Q: The target is an HTH lysR-type domain-containing protein from Pseudomonadota: MRDLNDLYYFVQVVDYGGFAPAGRALGMPKSKLSRRIALLEESLGVRLLQRSSRRFAVTDIGQEYYQRCQAMLVC

The starting nanobody, numbered sequentially, is: QVQLQESGGGLVQAGGSLRLSCAASGRSIKNFIMGWYRQAPGKERELVATIFVGGKTDYADSVRGRFTIARDNAKNTVYLQMNSLNPEDTAVYYCNAIRYDMYSDDEDDYWGQGTQVTVSS

Computed backbone of the complex, before any changes:
């Protein structure tokens, strides 16, 4: 079962533009954010973040997922 | 790679307003954290305002309620609306763009040349 908090964490990481700025805003270790999102990706069977990139980057699938999660959380 | 050009500075009377612009070229600022810093004569450069990738904003206490940062990704431009200016706001204002590493605390950052804002009594 997918944890709604993991969707929220993913949206926050994308909103802030990285694990470091999101961790500061949420009061969470950035390593925990990274691990929670990796588990979400595993459960979805897709990559949301471009982990081969040195700079923080979202995959095309990740961008679509972000937009859908963002719309859901606003409601 | 990213080149930043500030404009809109000048001389203004206390209580007045200015709008600064920061035009970016080389790459889209869509994925960058954008910010405004200022440096008054004889002082350290200080953070004034930040706008994150998703549009969330943060402000220094000294400007909260008076300054507004905004981004227009379609125009590749960031703005700082400065209202209720006072002489203590006199400084060179710098635009900044930051993109964080995926795994480390390292970042790429880029700076403009600055634009002078002078607030007279």

Every structure and binding effect here comes from a prediction model, with no laboratory measurement. What does N31F, in the binder's CDR1, do?

A: Predicted affinity rises, so it becomes the working design. N31 has no stable partner, whereas F31 lies against target A57, V58 and Q63, probably burying nonpolar surface that the small amide leaves open. Binder K30 also gains a hydrogen bond to target Q63.

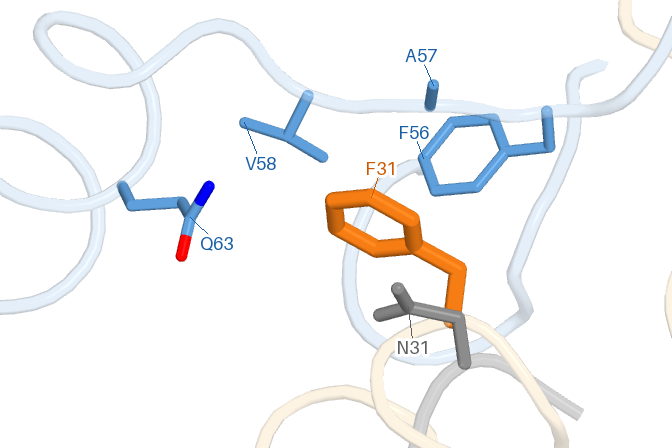
N31F beside target F56, A57, V58 and Q63, with the old side chain gray, the new orange and the target blue. The close-ups each come from a single predicted structure, whose polar contacts are dashed; only those that persist from model to model count as bonds in the text.

Q: What about K56D/S104Y, in CDR2 and CDR3?

A: Predicted affinity falls sharply, and the model cannot place the binder reliably. Previously, K56 hydrogen-bonds to target Y16 and S104 grazes target A20 and K30. An aspartate might repel target D15, or a tyrosine might be too bulky. Neither mutation is kept.

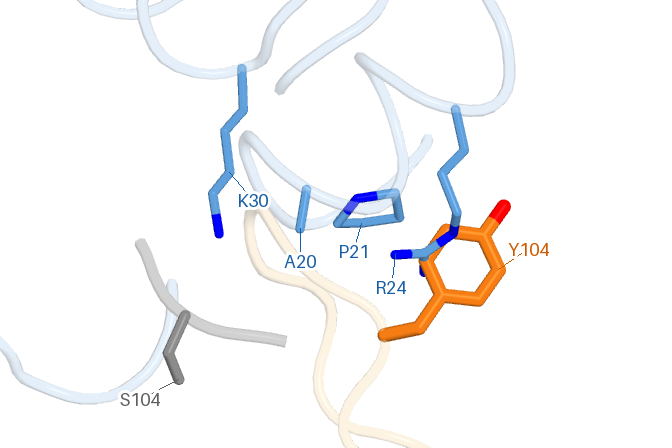
S104Y laid onto the earlier pose, near target A20, P21, R24 and K30.

Q: And F31N/V53I, in CDR1 and CDR2?

A: The variant is inferior by the score. Restoring N31 gives up the ring's contacts, while I53 reaches target F56 but loses valine's backbone hydrogen bond with target D15. The first round suggests that the reversal could account for much of this.

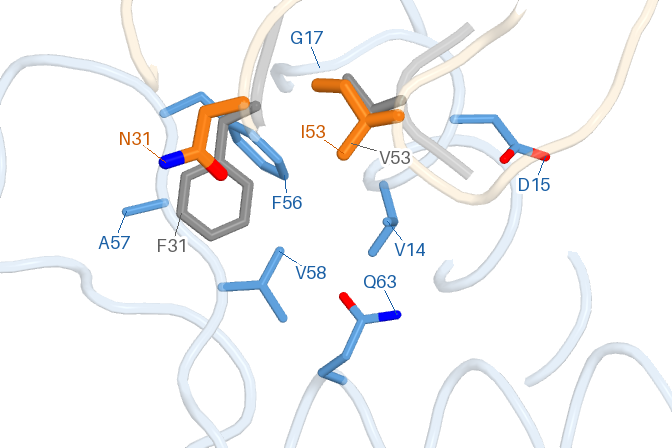
V53I and F31N with target V14, D15, F56, A57, V58 and Q63.

Q: How does Y100E fare in CDR3?

A: It is less likely to bind, by the model. Y100 rests on target G17 and P21. Glutamate instead hydrogen-bonds to the backbone of target F19 and A20 and forms a salt bridge with target K30. These polar gains apparently fail to replace an aromatic ring against proline.

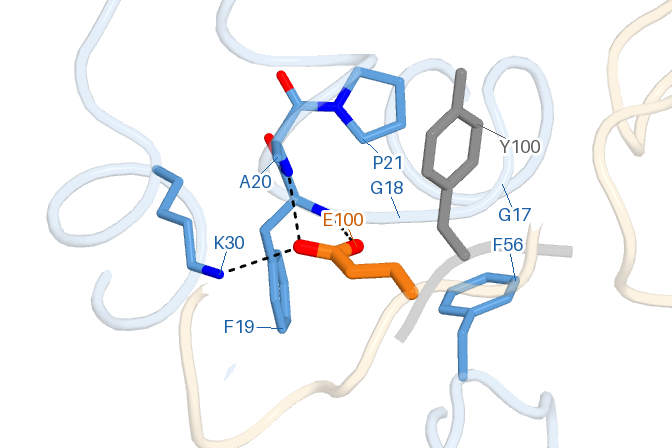
Y100E among target G17, F19, A20, P21 and K30.

Q: What follows from I33S/Y103L, in CDR1 and CDR3?

A: Predicted affinity falls steeply, with no dependable binding arrangement. In the working design, I33 touches target Y16, while Y103 meets target F19 and hydrogen-bonds to target R51. Serine offers less nonpolar surface and leucine lacks the hydroxyl, so either could be responsible.

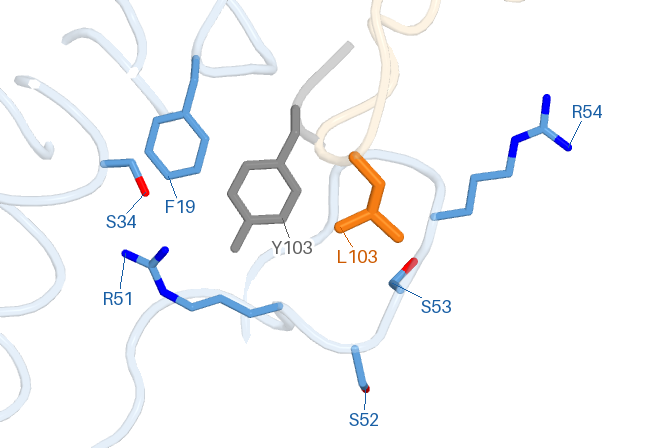
Y103L laid onto the earlier pose, near target F19, S34 and R51.

Q: And Y103W alone?

A: It is inferior by the score. Tryptophan keeps the contact with target F19, but lies against target R51 and hydrogen-bonds to its backbone, replacing tyrosine's bond to that residue. The contacts don't clearly explain the drop.

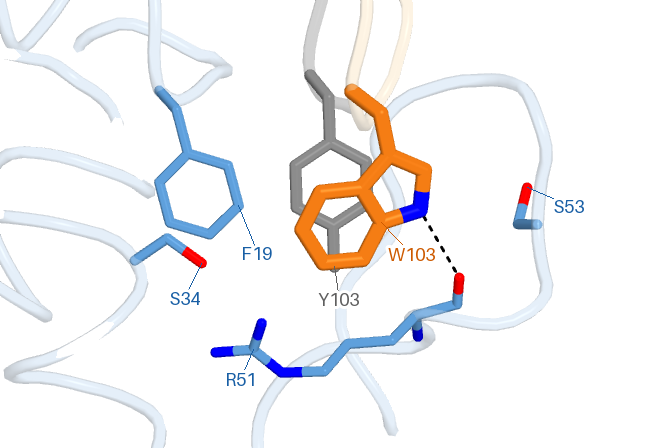
Y103W near target F19, S34, R51 and S53.

Q: What does K56R/R99Q do, in CDR2 and CDR3?

A: The binder is more likely to bind, by the model, and both mutations carry forward. R56 forms a salt bridge with target D15, where lysine hydrogen-bonded to target Y16. Q99 preserves arginine's contacts with target R55 and the F56 backbone while removing a positive charge beside R55. Either change could help.

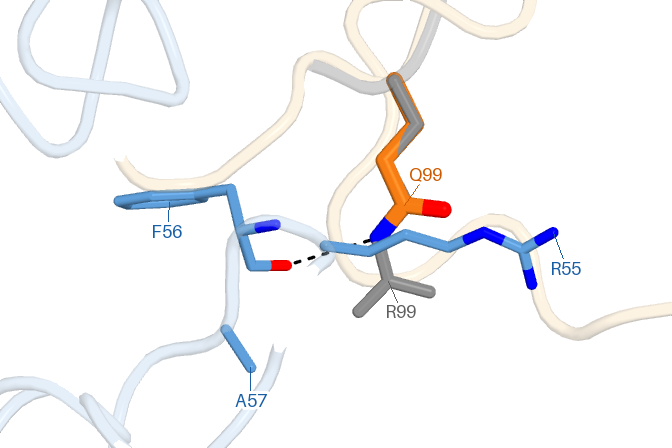
R99Q beside target R55, F56 and A57.

Q: What about G55P in CDR2, together with Y103W?

A: Predicted affinity is essentially unchanged, and the working design stays. G55 only brushes target D15, whereas proline meets target Q70. W103 again contacts target F19 and R51. Proline might offset a cost from tryptophan, but the background has also changed since Y103W was tried alone.

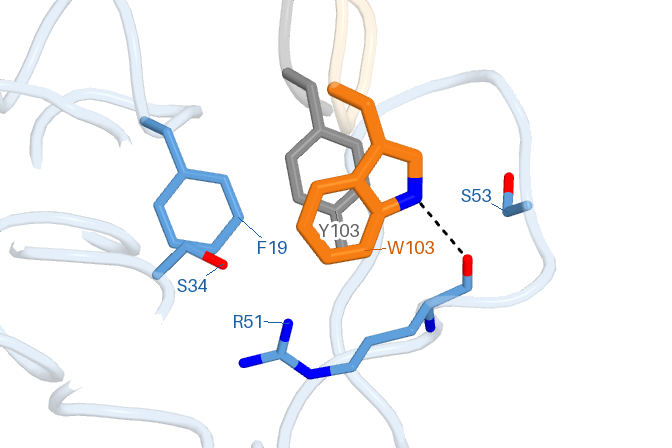
Y103W with target F19, S34, R51 and S53.

Q: And D101S/E107Y, both in CDR3?

A: Predicted affinity rises, and the pair joins the working design. Serine gives up aspartate's salt bridge with target R54 and only lightly touches that loop, while position 107 has no lasting contact either way. The contacts leave this gain unexplained.

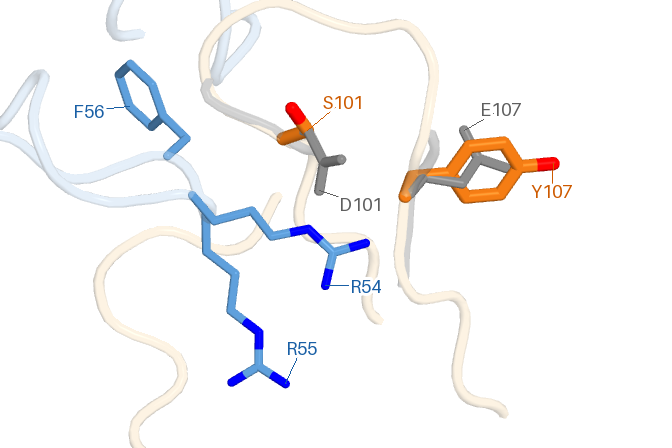
D101S and E107Y, shown with target R54, R55 and F56.

Q: How does R27S/V53T, in CDR1 and CDR2, compare?

A: It is far inferior by the score. S27 loses arginine's contact with target R55, although it also removes a like-charge pairing. T53 hydrogen-bonds to the backbone of target V14, but valine's packing and backbone bond to target D15 vanish, as does binder G54's bond there. A loosened CDR2 is one plausible cause.

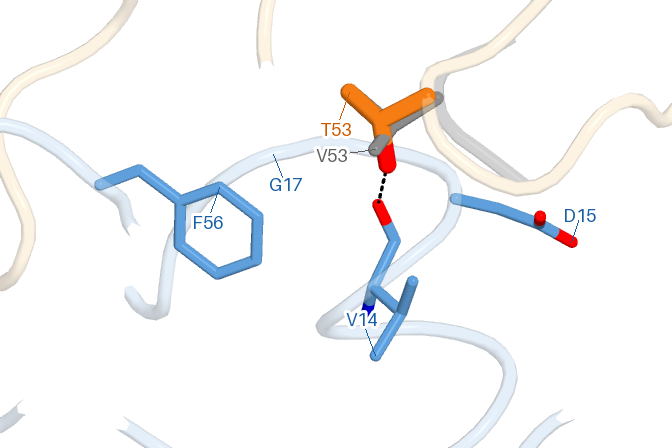
V53T near target V14, D15, G17 and F56.

Q: What happens with D105E/D108E in CDR3?

A: The variant is superior by the score and becomes the working design. E105 retains the salt bridge to target R24 and adds contact with target A20, while E108 retains the bridge to target R55. The longer side chains may reach their partners more comfortably, though their contributions can't be separated.

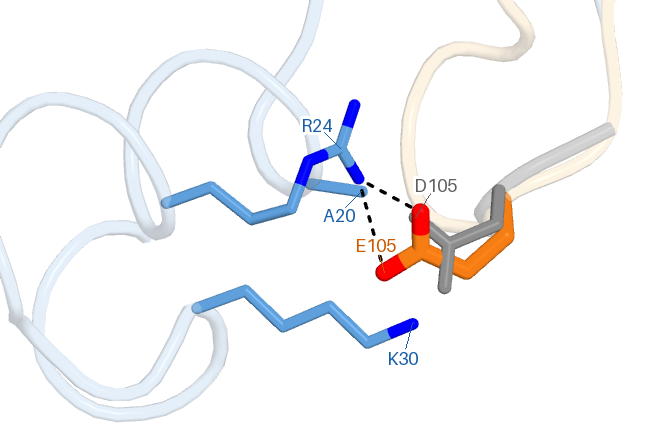
D105E beside target A20, R24 and K30.

Q: And M102W/E108Y, in the same loop?

A: Predicted affinity falls a long way. M102 nestles among target F19, Q50, F56 and A57. Tryptophan touches more residues but loses the backbone pairing with target R54, and neighboring binder residues lose hydrogen bonds. Y108 meets target R55 without a salt bridge. Crowding, lost charge pairing or both may be responsible.

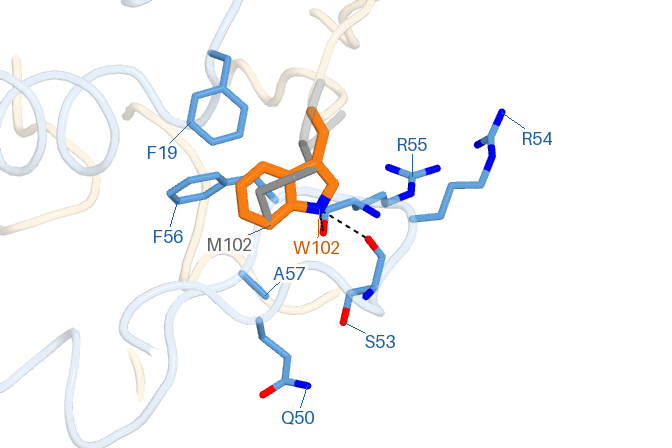
M102W among target F19, Q50, R54, F56 and A57.

Q: What does F52N do in CDR2?

A: Predicted affinity falls. F52 covers target D15 and Y16. Asparagine hydrogen-bonds to the D15 backbone but abandons Y16, and binder V53 and G54 lose their bonds to D15. The ring seems to help position the loop.

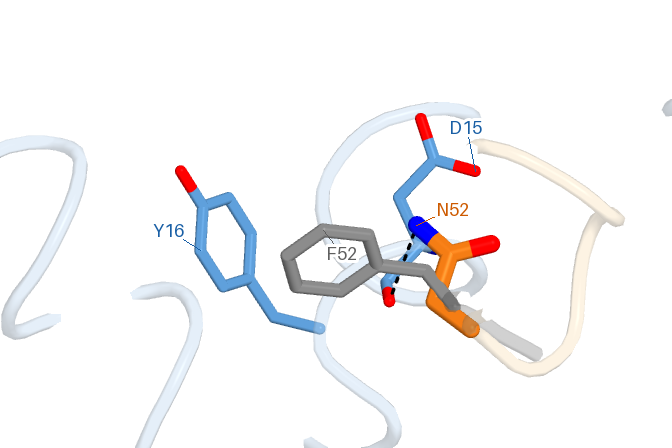
F52N beside target D15 and Y16.

Q: What about V53M/E108W, in CDR2 and CDR3?

A: This variant is much less likely to bind, by the model. M53 reaches target G17 and F56 but loses valine's backbone bond with target D15. W108 lies along target R54 and R55 without glutamate's salt bridge. Both losses echo earlier setbacks, though neither is isolated.

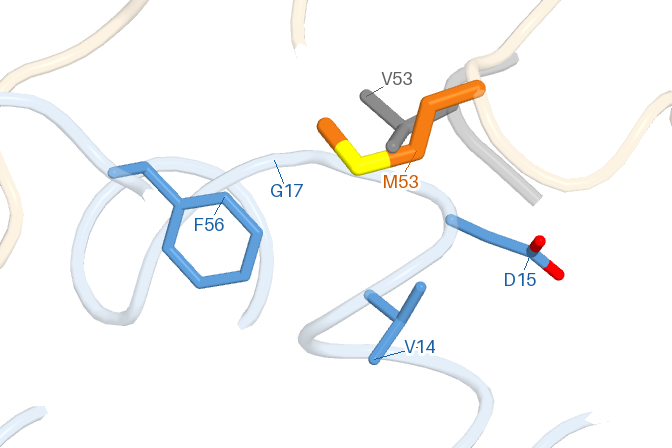
V53M near target V14, D15, G17 and F56.

Q: And K30S/F31Y in CDR1?

A: It is inferior by the score. S30 drops lysine's hydrogen bond to target Q63. Y31 keeps the ring against target F56, A57 and V58 and bonds to the V58 backbone, but also leaves Q63. Losing hold of that helix residue may explain the result.

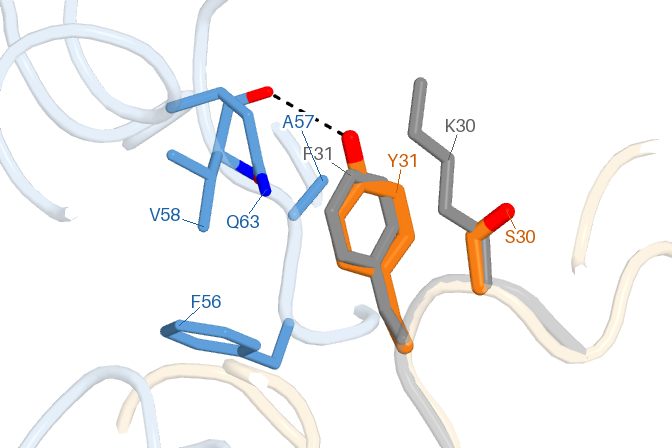
F31Y and K30S with target F56, A57, V58 and Q63.

Q: How does K30R/Y100F, in CDR1 and CDR3, fare?

A: Predicted affinity falls. R30 merely skims target Q63 where lysine hydrogen-bonded, and binder F31 loses that partner too. F100 preserves tyrosine's contacts with target P21 and the F56 backbone, which points tentatively to position 30.

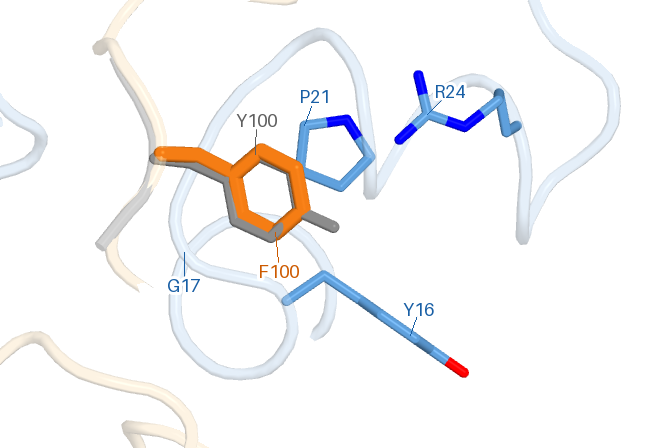
Y100F near target Y16, G17, P21 and R24.

Q: What about K30V together with F52N?

A: The pair is less likely to bind, by the model. V30 cannot make lysine's hydrogen bond to target Q63, and N52 again trades contact with target Y16 for a bond to the D15 backbone. F52N is unfavorable alone, so valine's share is uncertain.

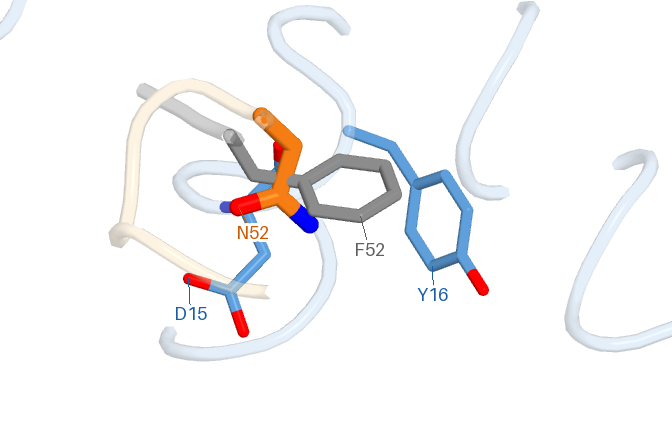
F52N with target D15 and Y16.

Q: And R56K/S101E, in CDR2 and CDR3?

A: The variant is inferior by the score. K56 still touches target D15 but loses arginine's salt bridge there and its hydrogen bond to target Y16. E101 replaces serine's bond to the target R54 backbone with a salt bridge to that residue. As with D101 earlier, this charge pair brings no evident advantage.

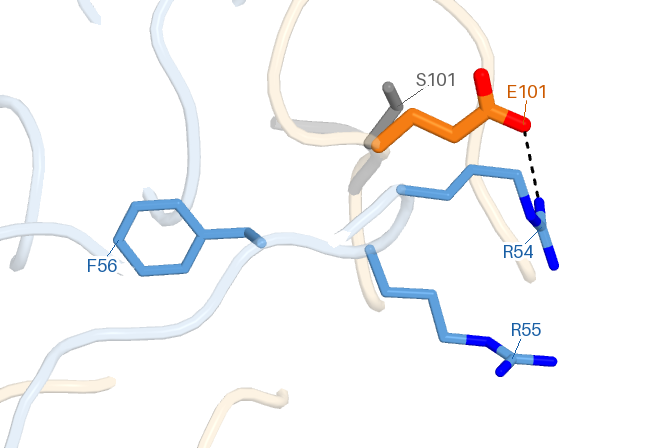
S101E beside target R54, R55 and F56.

Q: Which design comes out best?

A: The one carrying N31F/K56R/R99Q/D101S/D105E/E107Y/D108E. It is far superior to the start by the score, and its interface is confidently predicted: QVQLQESGGGLVQAGGSLRLSCAASGRSIKFFIMGWYRQAPGKERELVATIFVGGRTDYADSVRGRFTIARDNAKNTVYLQMNSLNPEDTAVYYCNAIQYSMYSEDYEDYWGQGTQVTVSS

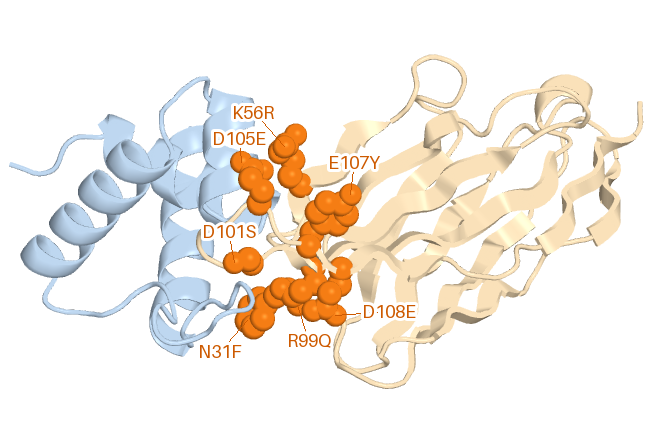
The final complex, with the target pale blue, the binder pale orange and changed side chains as orange spheres.

Q: What does this target want from a binder?

A: The predictions favor aromatic side chains at particular binder positions: F31 against target F56 to V58 and Q63, F52 on target Y16, Y100 on target P21, and Y103 by target F19 and R51. Single mutations support each of these.

Evidence elsewhere comes from paired mutations. It favors binder K30 for target Q63, compact V53 and positive R56 at target D15, neutral Q99 and S101 along the target's R54 to F56 loop, flexible M102 beside target F19, and glutamates at 105 and 108 facing target R24 and R55.

The predictions argue against replacing the binder's rings at 31, 52 and 100 with small or charged polar groups. More tentatively, they discourage enlarging 53 or 102 and putting an aromatic at 108. Extra contacts or a new salt bridge do not by themselves raise predicted affinity.